Nanobody variants against a DUF2267 protein

The target is a DUF2267 domain-containing protein from Thermodesulfobacteriota.

Target sequence: MSRQHSFTRIENDLLPAFRLKLGLAESTEDVRKFFGYAMADLLSKVFEGRFPAAYEDLTLAPVDDKGFAASTRLQEFPEFEAMWTASDLSAIIGRFAGVAVNRYRHLEKNPDKTESKMYPTPDRVGQGRQP

Starting nanobody, numbered sequentially rather than by an antibody scheme: QVQLVESGGGLVQPGGSLRLSCAASGFKFSKFFMTWVRQAPGKGPEWIATISSRSYTAYDDSTKGRFTISRDNAKNTLYLQMTSLKPEDTALYYCAKLKPLFFPLGVDGIDYRGPGTQVTVSS

A model of the two together, with the target as the first chain:
Amino acid sequence: MSRQHSFTRIENDLLPAFRLKLGLAESTEDVRKFFGYAMADLLSKVFEGRFPAAYEDLTLAPVDDKGFAASTRLQEFPEFEAMWTASDLSAIIGRFAGVAVNRYRHLEKNPDKTESKMYPTPDRVGQGRQP
Amino acid sequence: QVQLVESGGGLVQPGGSLRLSCAASGFKFSKFFMTWVRQAPGKGPEWIATISSRSYTAYDDSTKGRFTISRDNAKNTLYLQMTSLKPEDTALYYCAKLKPLFFPLGVDGIDYRGPGTQVTVSS
């Protein structure tokens, strides 16, 4: 068991789209949701559907040292423990969390007022942005 | 209270073997990832090996094939079997309990460590 199993191909497939999605976030809640869904997609690919991942299974925790929290059911899934021990999965999750936490903190400091004030597109009324 | 007590260190010639033990108490040993870390004089801590609650293992490349981590959950004891020892393995060896959540492997995830046992490999 000397060489770690590698999931970098899955990371390379998912991370660019995730960075783009984060750039479209309008709130810290968007960042949390985008992280949760990206991690559910990652887990589904890593475990080939053997774990029915949901967005609640890895959640962003910006004030936590590691940046994320894992659900009890994920922590109790034996293959998650195996890959955490013997692969680069923990590093990959850490990189997604780091990117998300950086975006989260940017939006926290700079509450988005970029719904443009300069010339709003007509006919977008009723799109409704509810908190 | 968490306690970890290492034993089994000593002086050994190059090519020799040692088996380190770590007696654990004060926590549910079987529920936690455990790790061995070593520190040579003048160097930072170096991760050696980790064993999960279900005994999945991972090793640093420098000791892979020579060192074997194992655990006995019934005895609350962690082990490190070392073979083909080299002078560069000379260090203080620590048993460590990792934090309860899944942290990245390495020294950053350590929650508590013992005082260590000295291993000296010298002609």

Every complex described here is a computed model, and every binding outcome is a prediction drawn from such models, not a measurement.

The first candidate, Y56F+L101V, is predicted to diminish binding relative to the starting design, which remains the parent (the best design so far). In the parent, Y56 of CDR2 rests against target E81, A82 and T85, while L101 of CDR3 meets target K66 and Q75. The mutations remove a hydroxyl and shorten an aliphatic side chain. The candidate cannot be placed reliably on the target, and neither mutation can be blamed alone.

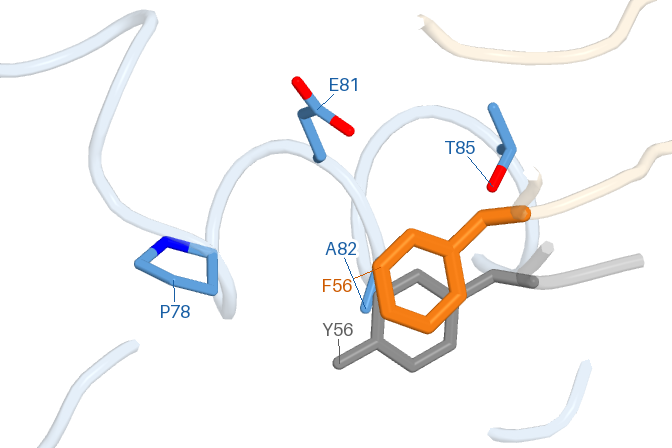
Y56F near target P78, E81, A82 and T85, with the old side chain in gray, the new one in orange and target residues in blue. These views use one predicted model apiece and draw its polar contacts as dashes; the discussion ignores those that don't recur across predictions.

S53R, in CDR2, is predicted to boost binding. The serine makes only a backbone hydrogen bond to target E81. Arginine keeps that bond, forms salt bridges with target E76 and E81, and hydrogen bonds to the backbone of target Q75. The neighboring binder residue R54 also gains a salt bridge to E76. A long, positive side chain appears well matched to this acidic patch, and the candidate becomes the parent.

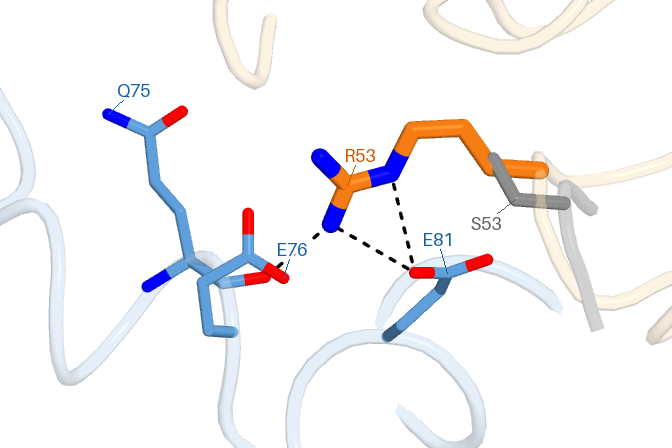
S53R with target Q75, E76 and E81.

Y56N+F103D is predicted to diminish binding sharply and is set aside. In the parent, Y56 covers target E81, A82 and T85, and F103 of CDR3 touches target D65 and K66 while making a backbone hydrogen bond to W84. The candidate docks differently, with N56 bonded to the backbone of target L24 and A25 and D103 paired with target K21. These polar contacts seem a poor substitute for the original site.

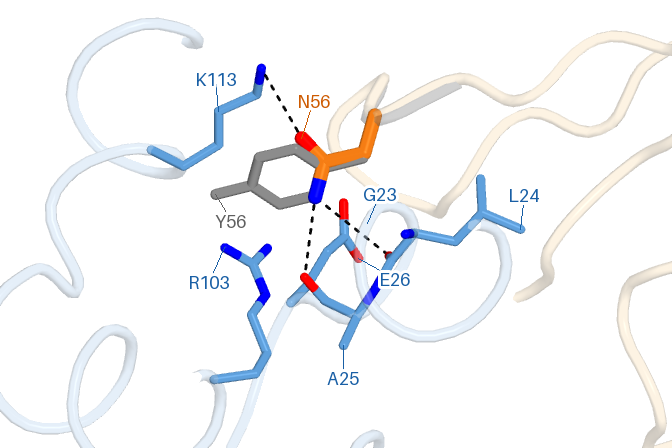
Y56N near target L24, A25 and E26, with the parent laid onto the candidate's pose.

With R54I, predicted binding diminishes, so the arginine stays. Isoleucine preserves this CDR2 position's packing against target P78 and E81 and its backbone hydrogen bond to E81. It gives up the salt bridges to target E76 and E81 and a hydrogen bond to the E76 backbone, which suggests that charge and polar contacts matter here beyond bulk.

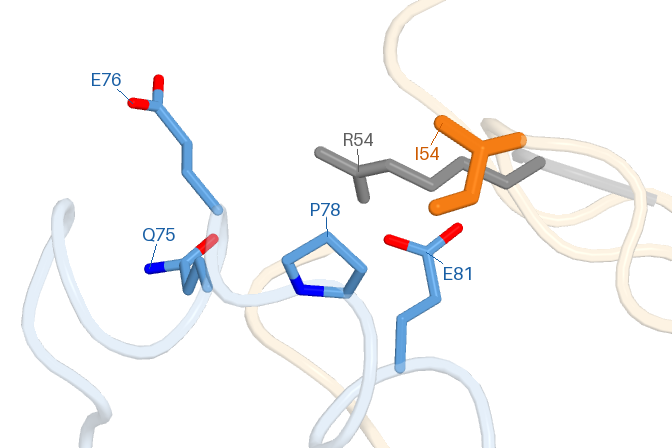
R54I beside target Q75, E76, P78 and E81.

The CDR3 mutation P104S is predicted to diminish binding and is not kept. Proline lies against target F68, whereas serine finds no lasting partner. The cost may come from the lost nonpolar contact, or from a looser loop once the ring no longer restrains the backbone.

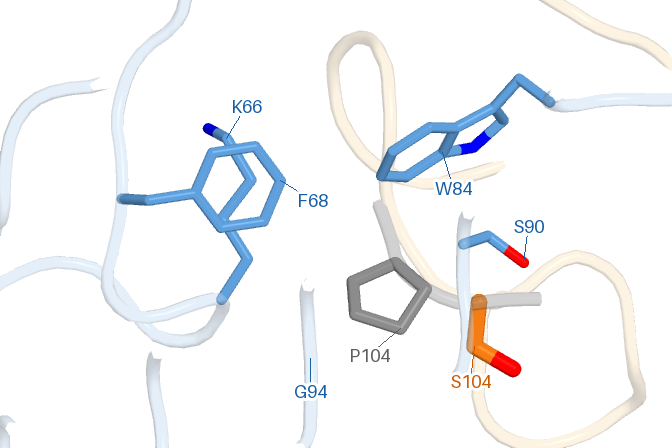
P104S among target K66, F68, W84, S90 and G94.

Together, F32Y+F102S are predicted to boost binding, and both pass into the parent. Position 32, in CDR1, has no persistent target contact with either side chain. In CDR3, F102 sits against target Q75, F80, E81 and W84, while S102 instead makes a backbone hydrogen bond to W84. Its neighbors shift too: L101 gains contact with target Q75 and W84, and F103 leaves target D65, K66 and W84 for A91. The smaller residue may let leucine settle where the ring was, although neither mutation is tested alone.

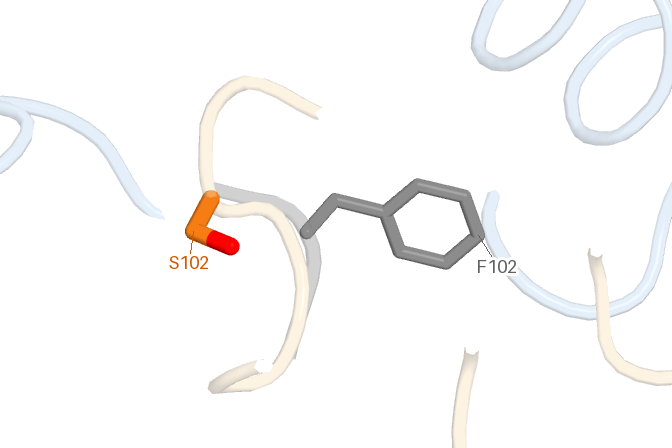
F102S, with the parent laid onto the candidate's pose.

F33I is predicted to diminish binding greatly, and the parent stands. The CDR1 phenylalanine presses against target E81 and W84. No dependable arrangement emerges for the isoleucine candidate, so its contacts are unknown, but a branched side chain plausibly cannot replace the broad face of the ring.

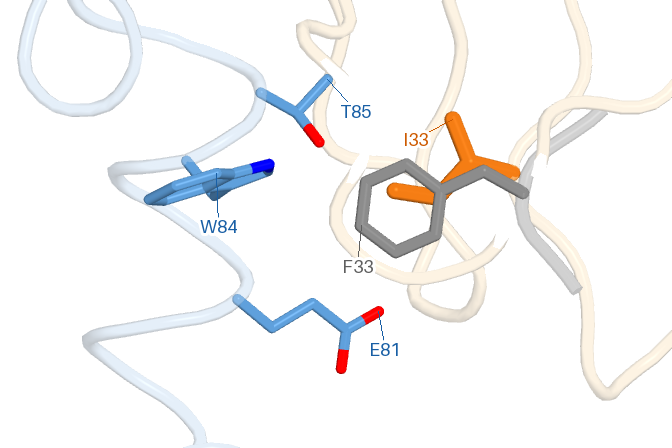
F33I beside target E81, W84 and T85.

L105D leaves predicted binding essentially unchanged and is not adopted. The CDR3 leucine touches target R3, while aspartate holds no stable contact, even with that opposite charge. Nearby, binder F103 trades target A91 for K66, and P104 picks up target T85. Position 105 appears to be peripheral.

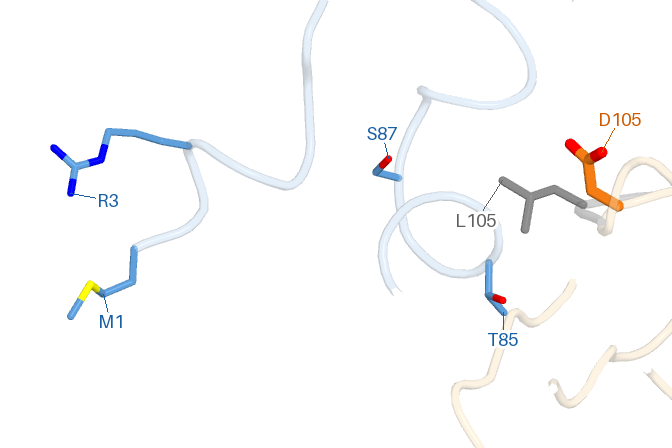
L105D with target M1, R3, T85 and S87.

For S52Y+Y59V, both in CDR2, the prediction is strongly diminished binding, and neither is retained. S52 hydrogen bonds to target E81 and fits against E81 and T85, whereas Y59 only grazes target M1 and S2. The modeled candidate has no trustworthy position on the target. Crowding by a tyrosine in the serine's small space is a reasonable guess, but the two effects cannot be separated.

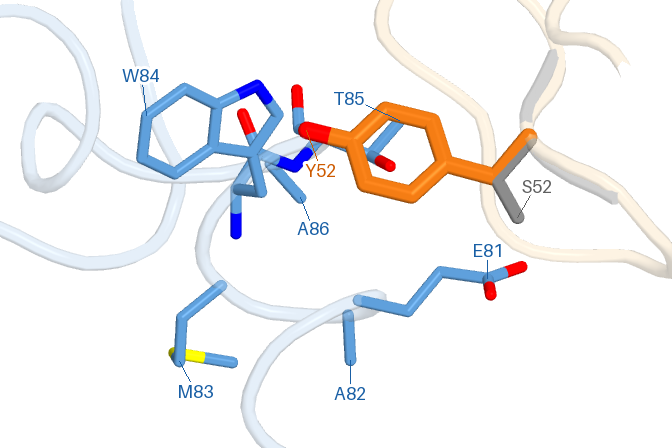
S52Y near target E81, A82, W84 and T85, with the candidate laid onto the parent's pose.

F103N is predicted to boost binding and is carried forward. The parent's phenylalanine leans on target A91, while asparagine hydrogen bonds to the adjacent helical residue S90. Binder F33 and P104 both gain contact with target T85. A compact amide seems to suit the serine hydroxyl and may allow a closer fit nearby.

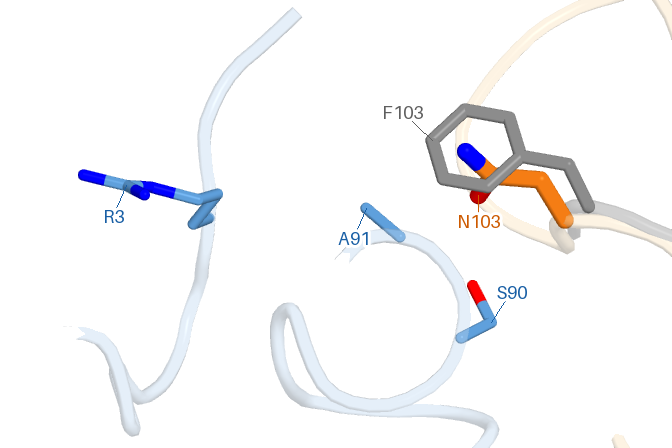
F103N with target R3, S90 and A91.

Binding is predicted to diminish steeply with Y56R, so the parent keeps its tyrosine. The ring's contacts with target E81, A82 and T85 disappear, and the nanobody adopts another pose, in which R56 touches target L24 and lies near the like charge of target R103. Although arginine serves well at binder positions 53 and 54, position 56 seems to depend on the way tyrosine lies along the helix.

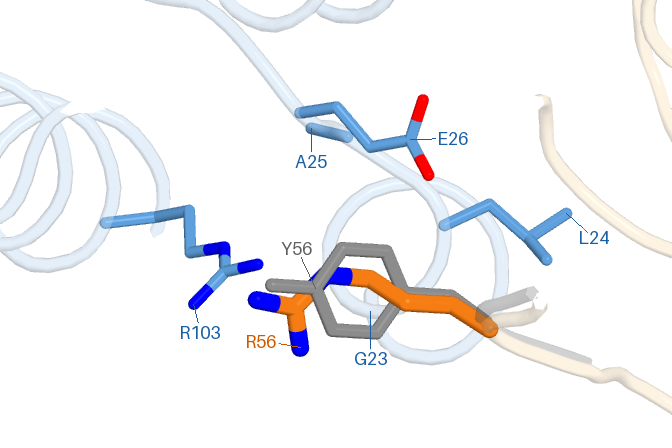
Y56R near target L24, E26 and R103, with the parent laid onto the candidate's pose.

R54V+L101Y is predicted to diminish binding severely and is dropped. Valine retains only the backbone hydrogen bond to target E81, losing both of the arginine's salt bridges, and binder R53 also loses its bridge to target E76. L101 in the parent nestles among target K66, F68, A70, Q75, F80 and W84, but tyrosine misses F68 and A70. Weaker charge pairing and a poorer fit in this pocket may both contribute.

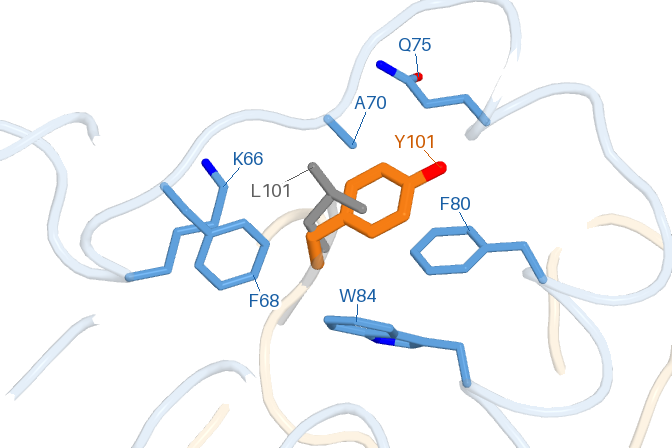
L101Y among target K66, F68, A70, Q75, F80 and W84.

On its own, L101S is predicted to diminish binding greatly, and leucine remains. Of the pocket residues around the leucine, serine reaches only target K66. A new backbone hydrogen bond from binder P100 to K66 does not make up the difference. Burying a nonpolar side chain against target F68, F80 and W84 is probably a major support of the interface.

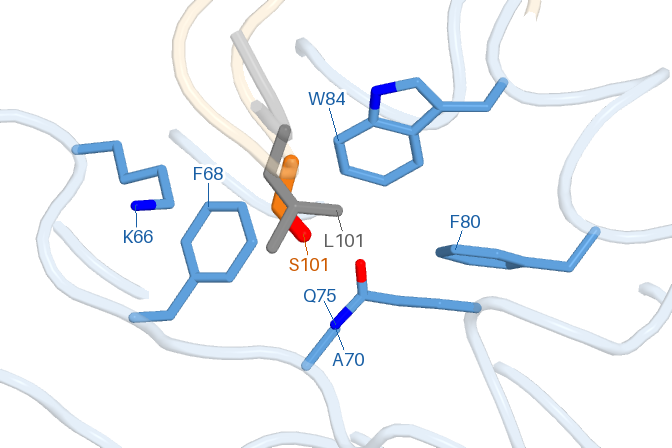
L101S with target K66, F68, A70, Q75, F80 and W84.

The pair R53Y+L101S sharply diminishes predicted binding, leaving the parent in place. It removes the charge that pairs with target E76 and E81 along with the leucine that fills the pocket, and no convincing complex results. Since L101S is already very costly alone, the share due to R53Y is unknown.

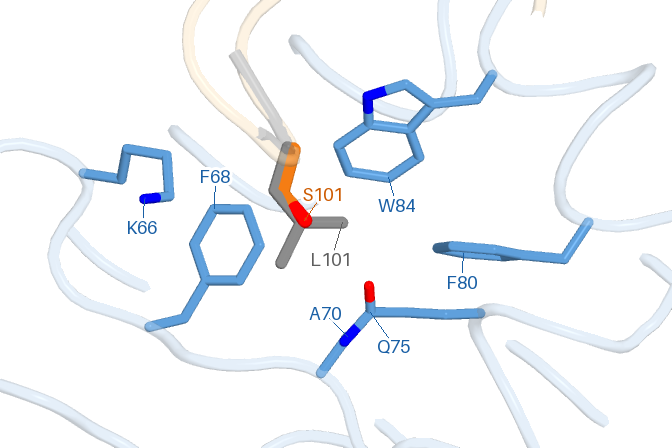
L101S in the paired candidate, with target K66, F68, A70, Q75, F80 and W84.

F33M+N103T is predicted to diminish binding and is not taken up. Methionine keeps the phenylalanine's contact with target W84 but loses E81 and T85. Threonine merely brushes target S90, where asparagine makes a hydrogen bond. Either loss could account for the result.

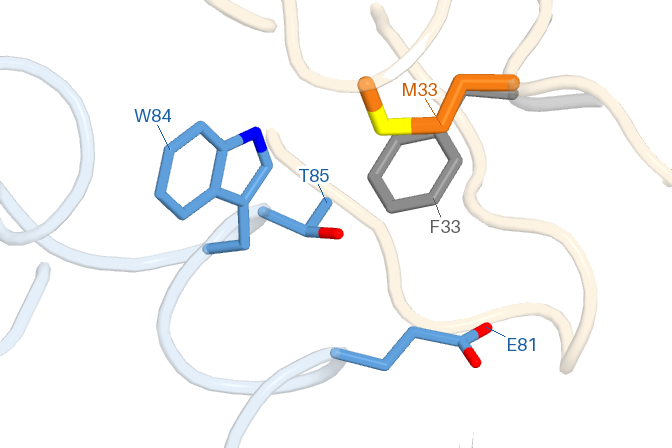
F33M beside target E81, W84 and T85.

The best design overall carries F32Y+S53R+F102S+F103N. Its interface is modeled with confidence, and the combined mutations are predicted to boost binding greatly over the start.

Final sequence: QVQLVESGGGLVQPGGSLRLSCAASGFKFSKYFMTWVRQAPGKGPEWIATISRRSYTAYDDSTKGRFTISRDNAKNTLYLQMTSLKPEDTALYYCAKLKPLSNPLGVDGIDYRGPGTQVTVSS

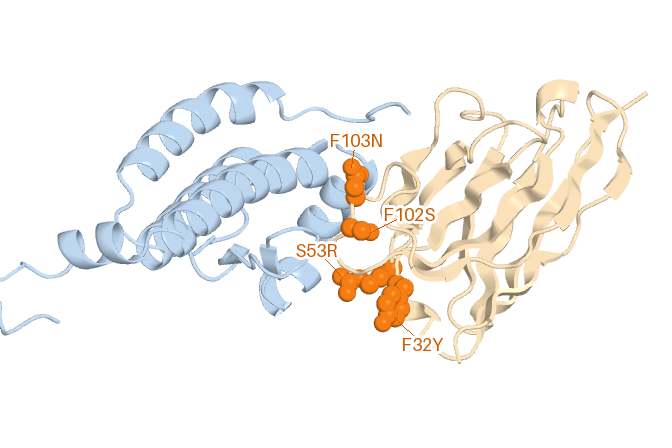
The final complex, with the target in pale blue, the binder in pale orange and side chains that differ from the start as orange spheres.

The predictions favor a binder that pairs positive charge with the target's acidic patch and fills the neighboring nonpolar pocket. In CDR2, this means arginines at 53 and 54 for target E76 and E81, with Y56 lying across target E81, A82 and T85 and probably a small hydrogen-bonding residue at 52. In CDR1, it means phenylalanine at 33 against target E81, W84 and T85. In CDR3, the favored residues are leucine at 101 among target F68, F80 and W84, asparagine at 103 for target S90, and proline at 104. Serine at 102 is favored too, though only tested alongside Y32, while position 105 tolerates aspartate.

The predictions argue against aliphatic replacements at binder positions 33 and 54, serine at 101 or 104, and arginine at 56. More broadly, every candidate that alters Y56 or L101 has weaker predicted binding, so both are best preserved.